Q: The target is a RimJ/RimL family protein N-acetyltransferase from Saccharopolyspora: MEVPVEIPAGPYRLRRWRSGDVGQVFRACQDPEIQRWTTVPVPYTEADAEGFVAGVGDQPVFAVTERGDDVLGSFGLVVEGEHGEVGCWVAPWARRIGVGEAAGRGLARWALGEAGLRRLEWIADVGNGASLRLAARIGFVPERTLPDYLENRDGTRSDAVLAVLHESP

The starting design is a 67-residue minibinder: MTVEEFKELIKKELIAAKNSKEKLAEARAKLYKIAFKNYKKFKDEVRNFEFKDEDGDEHAFYFPYFI

Computed backbone of the complex, before any changes:
Amino acid sequence: MEVPVEIPAGPYRLRRWRSGDVGQVFRACQDPEIQRWTTVPVPYTEADAEGFVAGVGDQPVFAVTERGDDVLGSFGLVVEGEHGEVGCWVAPWARRIGVGEAAGRGLARWALGEAGLRRLEWIADVGNGASLRLAARIGFVPERTLPDYLENRDGTRSDAVLAVLHESP
Amino acid sequence: MTVEEFKELIKKELIAAKNSKEKLAEARAKLYKIAFKNYKKFKDEVRNFEFKDEDGDEHAFYFPYFI
């Protein structure tokens, strides 16, 4: 799979991460909702942000931006065979303005088109209503519940919803 | 690389870097790169990996799951 430098996403774009993004990653990952629903380190440090931005490498994991350099979120895929699992977060300063839906549609269109994937997966905690609603707006359809799939920070486990998208939105 | 080999690498890298913010960032970048390349194999086995070193300092590696 050839990973593009940039993917169009309506008024936004998905681009490669770069060292100048570290400060905004650090600030975004202080957000309680990101910390609650993802596995970002807690407490989240500057070393974590630097490690993420440098560690992504050539993986299909992108910064969501507008024309400027502001980081609005992170959208990417873990690719295995012809399938991809979407991973994302939307920065707290970029919520409720359609960033997640636009970025998710842009990523999905590329993944199911040029990238040649046949299936995208979205896995979210059953209690993560915002994530599940976003997945639905992008076009993902719930397929099943995965019992005790997610390990929480306190050692307990949560059920997840597996939602799937086979066709470009 | 096996899950056990990766766990040993996590210990080695974080312990070696523990006294320098710059070295810690470099160690995390190295570890995250390996984790992203081996996501399926490792995500459920090293999701929340915590350990204590010989000096009694505590360390943690959270798998770089971005949702």
């Amino acid at each position: 799979m050839e990973v593009p430098v940039e993917i169009p996403a309506g008024p936004y774009r998905l681009r490669r991460w770069r060292s100048g993004d570290v400060g905004q990653v650090f600030r975004a990952c202080q957000d309680p909702e990101i910390q609650r629903w993802t596995t970002v380190p807690v407490p989240y440090t500057e070393a974590d942000a630097e490690g993420f931005v440098a560690g992504v490498g050539d993986q299909p994991v992108f910064a969501v931006t507008e024309r400027g350099d502001d980081v609005l979120g992170s959208f990417g895929l873990v690719v295995e065979g012809e399938h991809g699992e979407v991973g994302c977060w939307v920065a707290p300063w970029a919520r409720r303005i359609g960033v997640g839906e636009a970025a998710g549609r842009g990523l999905a269109r590329w993944a199911l088109g040029e990238a040649g994937l046949r299936r995208l997966e979205w896995i979210a905690d059953v209690g993560n209503g915002a994530s599940l609603r976003l997945a639905a707006r992008i076009g993902f359809v719930p397929e099943r519940t995965l019992p005790d799939y997610l390990e929480n920070r306190d050692g307990t486990r949560s059920d997840a919803v597996l939602a799937v998208l086979h066709e470009s939105p | 690389m096996t899950v056990e080999e990766f766990k040993e690498l996590i210990k080695k890298e974080l312990i070696a870097a523990k006294n320098s913010k710059e070295k810690l960032a470099e160690a995390r970048a190295k570890l995250y790169k390996i984790a992203f390349k081996n996501y399926k194999k490792f995500k459920d086995e090293v999701r929340n990996f915590e350990f204590k070193d010989e000096d009694g300092d505590e360390h943690a590696f959270y798998f770089p799951y971005f949702i």

Where do they meet?

A: The binder's second helix lies along the target's helical stretch from A47 to V56 and reaches strand residues V78, E80 and E85. The binder's tail meets target T39, P41, G87 and C88. All structures and binding effects here come from computation, not measurement. Each design edits the best binder so far, the incumbent.

Q: How would R28I change the interaction with the target?

A: It is predicted to strengthen it, so this design becomes the incumbent. In the second helix, arginine touches target A47 and forms a salt bridge with D48. Isoleucine keeps target A47 and adds G51. The bridge goes, as does binder Y32's hydrogen bond to target D48, suggesting that compact nonpolar packing is worth more here.

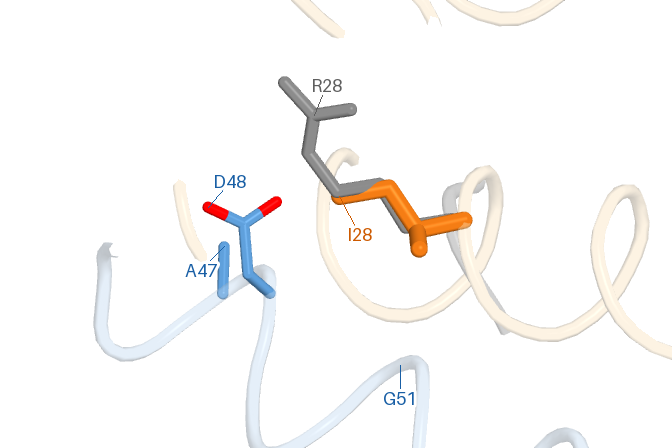
R28I beside target A47, D48 and G51, with the old side chain gray, the new one orange and target residues blue. Here and below, any dashes link polar atoms that lie close in one sampled model; the description keeps to bonds found in a majority of the models.

Q: Is the effect of I28Y on affinity positive, negative or null?

A: Strongly negative, by prediction. Isoleucine fits against target A47 and G51, whereas the tyrosine design has no reliable placement. The ring may be too bulky, though there are no contacts to confirm that.

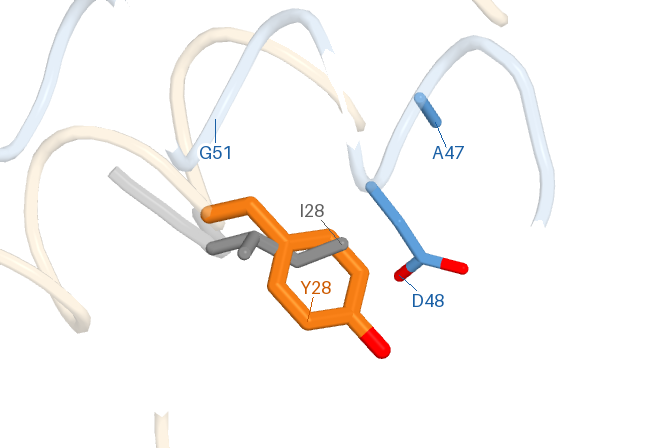
I28Y with target A47, D48 and G51.

Q: Does F36I make a better or a worse binder?

A: A worse one, as modelled. From the second helix, phenylalanine spans target G55, V56 and Q59, while isoleucine reaches only Q59. The smaller, branched side chain probably covers too little surface.

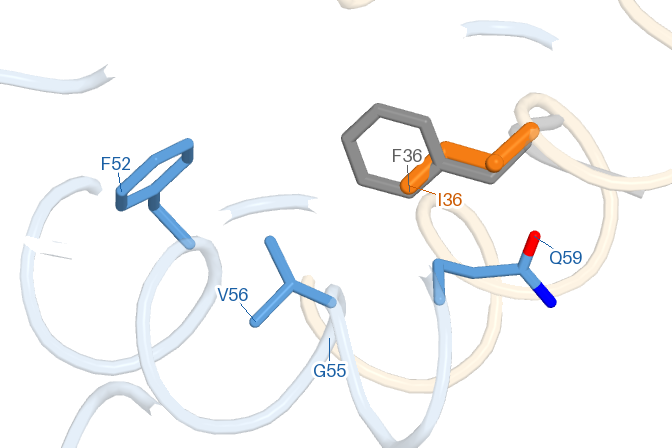
F36I with target F52, G55, V56 and Q59.

Q: Does Y62V+P64S+F66I weaken or strengthen the grip?

A: It is expected to weaken it. In the second strand, valine keeps tyrosine's contact with target P41, and in the tail serine picks up target V40. But position 66 gives up target V61 and G87 and merely grazes W89. Losing that aromatic packing is a plausible cause, though the edits aren't separated.

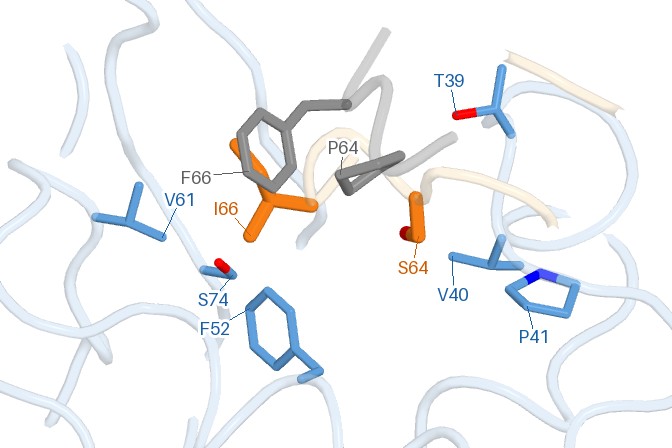
F66I and P64S near target V40, F52 and V61, with the old binder laid onto the new pose.

Q: What would Y62F do to the interaction?

A: It likely wouldn't change it, by prediction, so the incumbent stays. Either ring rests on target P41, suggesting that the hydroxyl adds little. Binder K40 loses its salt bridge to target E85 at no apparent cost.

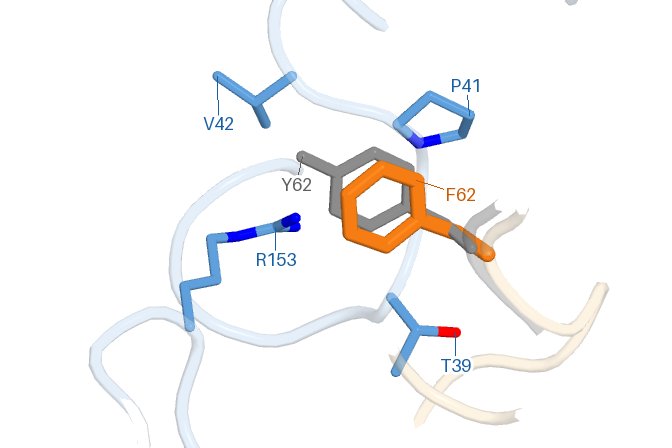
Y62F with target T39, P41, V42 and R153.

Q: Is Y32F+Y65P+I67R positive, negative or null for affinity?

A: Negative, as computed. Helix position 32 keeps target G51, F52 and G55. In the tail, proline trades a backbone hydrogen bond to target T39 for contact with V40. Where isoleucine only brushes target G87, arginine bonds backbone to backbone with target T38, pairs with E85 and touches L150. Binder F36 and K40 lose contacts, but this mix of gains and losses doesn't clearly explain the decline.

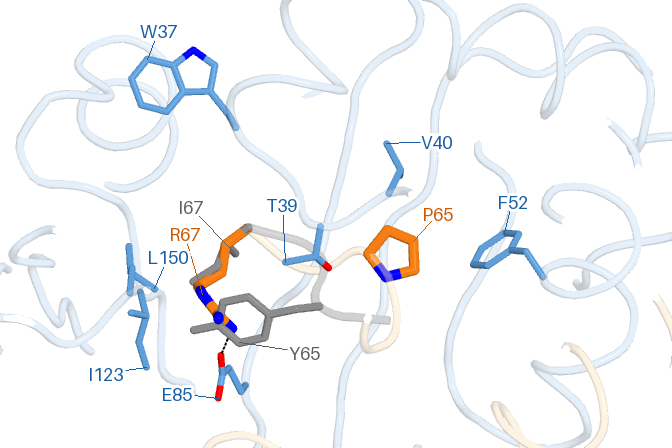
I67R and Y65P near target T39, V40, E85 and L150.

Q: Is the binder better or worse with Y65P alone?

A: Neither; predicted binding is comparable, and the edit isn't kept. Position 65 leaves target T39 for F52, while binder P64 takes over backbone bonding to target T39, perhaps compensating. The previous decline therefore seems to involve Y32F, I67R or the combination.

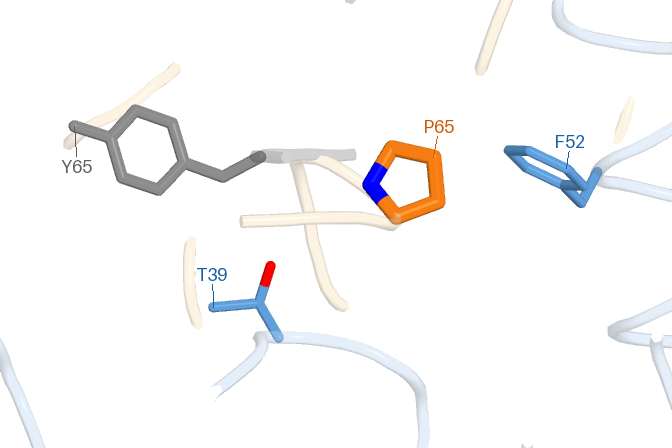
Y65P with target T39 and F52, the old binder laid onto the new pose.

Q: Does I67L loosen or tighten the grip?

A: Neither, the modelled grip is essentially unchanged. The terminal leucine settles against target V86 and G87, where isoleucine just brushes G87, and binder K40 switches its salt bridge from target E85 to E80. The added packing brings no clear benefit, so I67 stays.

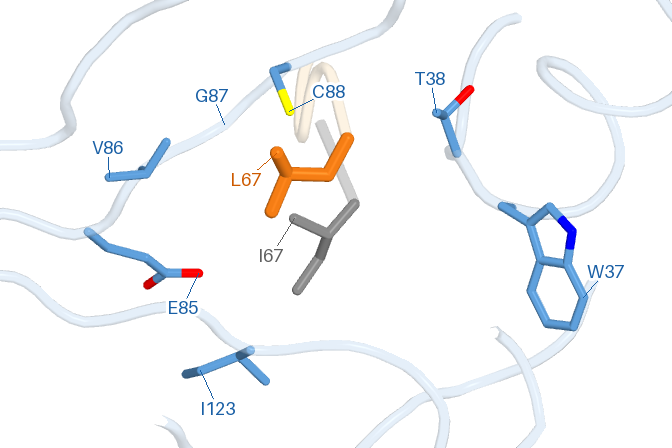
I67L near target V86, G87 and C88.

Q: How would A25K alter the interaction?

A: It is predicted to weaken it greatly. Both side chains touch target A47 and E50 from the second helix, and lysine gains no salt bridge with that glutamate. The contacts don't explain so large a drop; a long side chain may crowd the closely set helices.

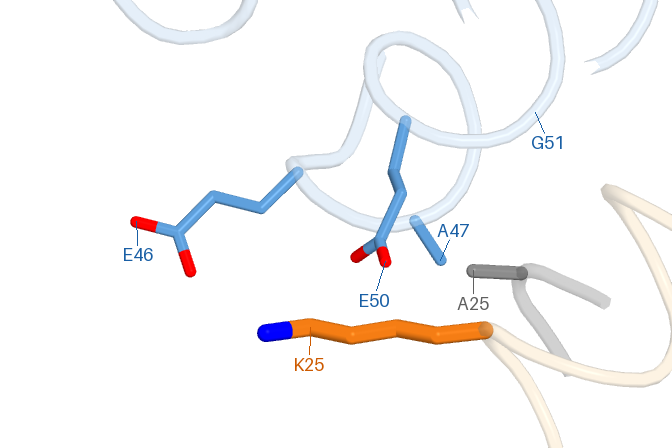
A25K with target E46, A47, E50 and G51.

Q: Is the effect of Y32A positive, negative or null?

A: Strongly negative for computed affinity. Tyrosine covers target G51, F52 and G55, while alanine retains only G55. Glycines leave a shallow patch on a helix that a broad ring can fill, and alanine probably leaves it bare.

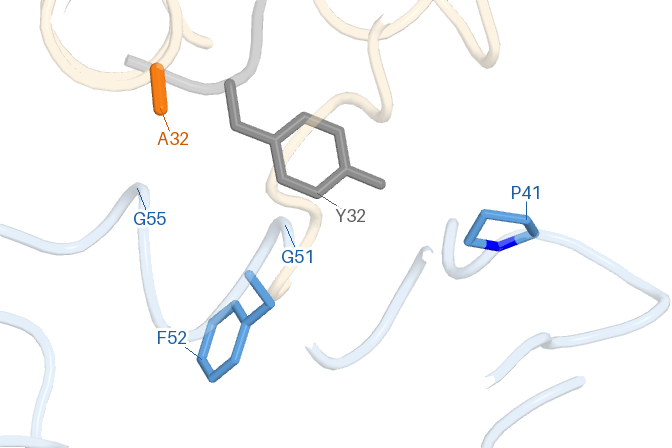
Y32A with target P41, G51, F52 and G55.

Q: Does Y39V+R47N+P64L give a better or a worse binder?

A: A worse one, by prediction. Helix position 39 still meets target V78. Loop position 47 loses faint contacts with target L150 and E151, and position 64 gains a backbone hydrogen bond to target T39. Binder K43 also loses its hydrogen bond to target Y149. Thinner contact with that target loop may matter, but no single edit can be blamed.

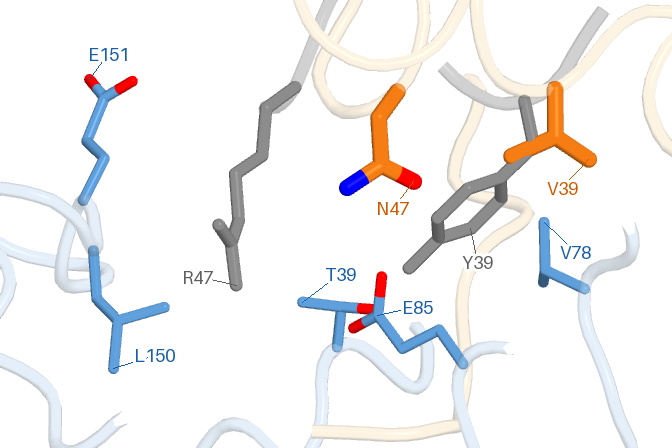
Y39V and R47N with target T39, V78, E85, L150 and E151.

Q: Does K33W weaken or strengthen the hold?

A: It weakens the predicted hold. Tryptophan, like lysine, meets target G55 from the second helix, and binder R47 gains contact with target E151. The ring finds no new partner, and the contacts leave the decline unexplained.

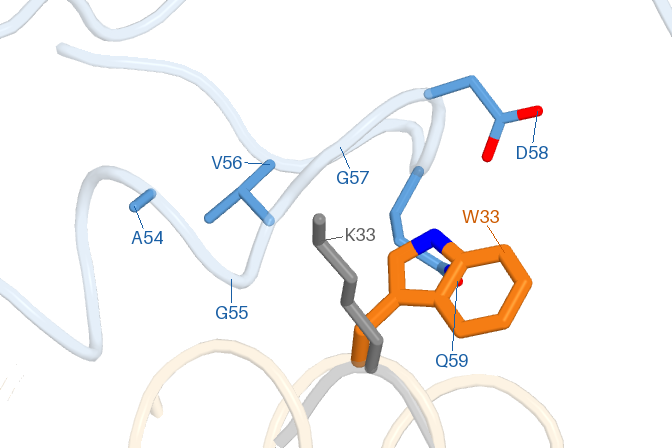
K33W near target A54, G55, V56 and D58.

Q: How would N48F change the interaction?

A: It is expected to strengthen it, and it joins R28I in the incumbent. In the first strand, asparagine hardly reaches target E151. Phenylalanine lies against target T39, E151, N152 and R153, linking two loops. The ring probably exploits the nonpolar portions of these polar residues.

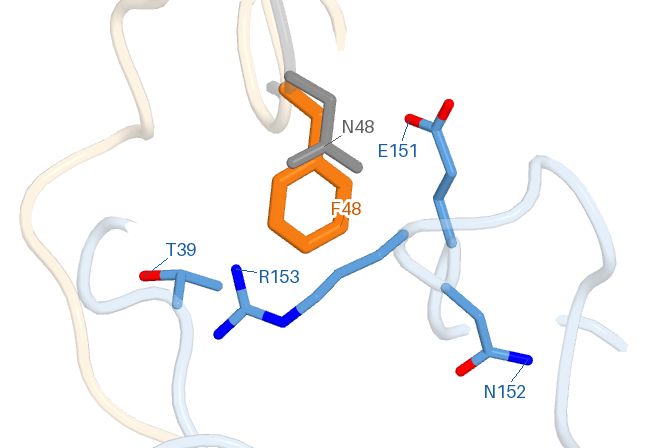
N48F with target T39, E151, N152 and R153.

Q: Is A35F+F63K+Y65G positive, negative or null for affinity?

A: Positive, as modelled, and all three edits carry forward. Helix position 35 has no stable target contact before or after. Position 63 keeps its backbone hydrogen bond to target T39 and adds packing there. Position 65 gives up its own bond to target T39 and its contact with E85, leaving only light touches. Meanwhile, binder F36 gains target V78, binder Y39 leans on target E85, and binder D44 hydrogen-bonds to target Y149. A more flexible tail may let the helix settle, but the credit belongs to the set.

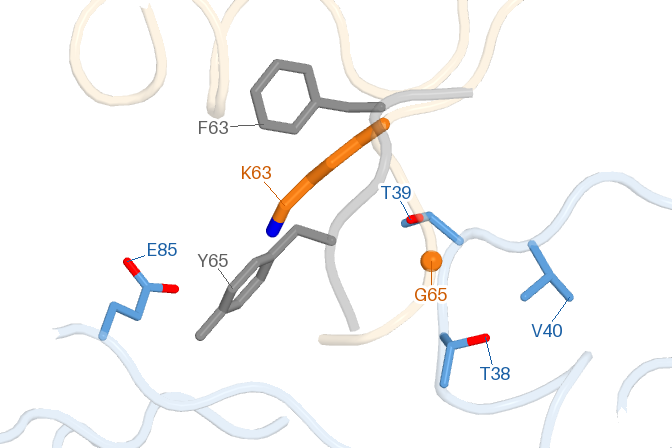
Y65G and F63K with target T38, T39, V40 and E85, the old binder laid onto the new pose.

Q: Is the binder better or worse with A29E+F36I+Y39T?

A: Far worse, by prediction, with no dependable bound structure. In the incumbent's second helix, A29 meets target G51 and A54, F36 meets target Q59 and V78, and Y39 meets target V78 and E85. Adding charge at a close contact while removing two rings plausibly disrupts that face. F36I alone is unfavorable in an earlier incumbent, but its share here is unknown.

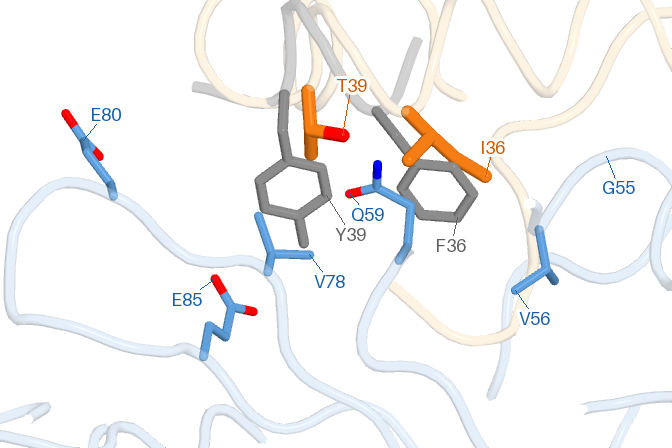
F36I and Y39T near target Q59, V78 and E85.

Q: Does F48Y weaken or strengthen the grip?

A: Neither, the computed grip is about the same, so F48 stays. Both rings contact target T39, E151, N152 and R153, which suggests that the ring does the work.

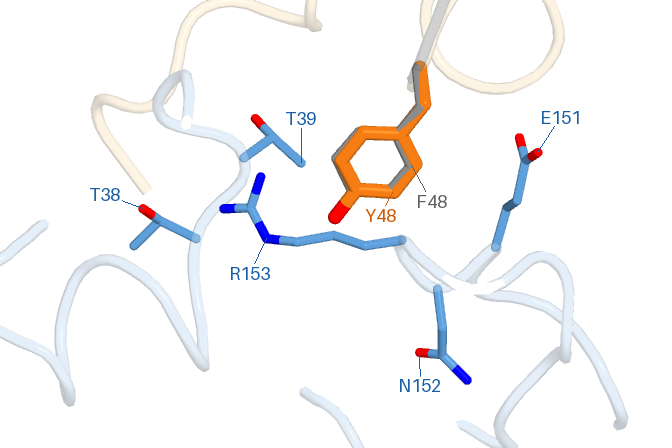
F48Y near target T39, E151, N152 and R153.

Q: What would K33E+D44L+I67Y do to the interaction?

A: It is predicted to weaken it. Position 33 still touches target G55, but now brings negative charge toward an acidic target. Leucine at helix position 44 keeps contact with target Y149 but loses the hydrogen bond, and position 67 moves from target V78 and G87 to L150. Any of these could contribute.

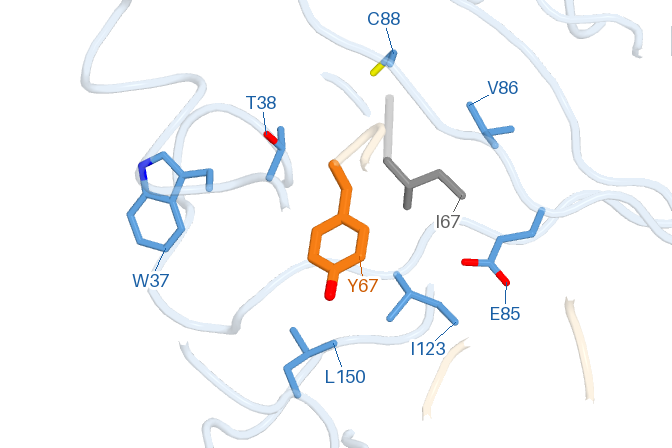
I67Y near target E85, V86, C88 and L150.

Q: Which design comes out best overall?

A: The one carrying R28I+A35F+N48F+F63K+Y65G, predicted to bind far better than the start, with a confidently modelled interface: MTVEEFKELIKKELIAAKNSKEKLAEAIAKLYKIFFKNYKKFKDEVRFFEFKDEDGDEHAFYKPGFI

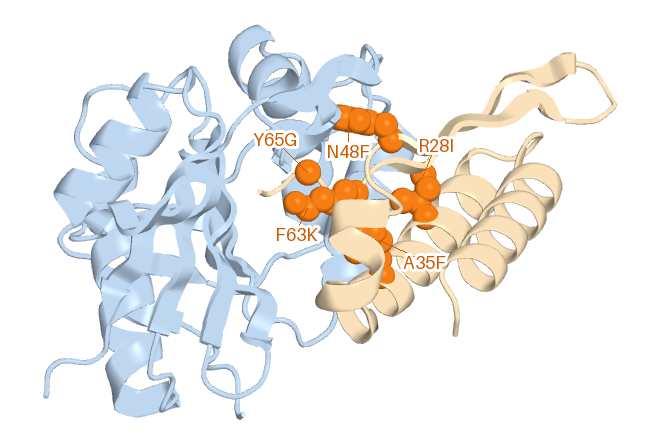
The final complex, with the target pale blue, the binder pale orange and side chains that differ from the start as orange spheres.

Q: What does this target want from a binder?

A: The predictions favor a snug, largely nonpolar helix face against target A47 to G55: alanine at binder position 25 and probably 29, isoleucine at 28, and an aromatic ring at 32. Further along, they favor phenylalanine at 36, and the best design keeps binder Y39, K43 and D44 as polar partners for target E85 and Y149.

At binder positions 48 and 62, phenylalanine or tyrosine suits the target's loops. The favored tail bonds through its backbone to target T39 and C88, with binder F66 against target F52 and V61 and an aliphatic residue at 67.

The predictions argue against extra bulk at binder positions 25, 28 and 33, and against shrinking the rings at 32 and 36. Salt bridges from binder positions 28 and 40 appear dispensable, so preserving them should not come before a close fit.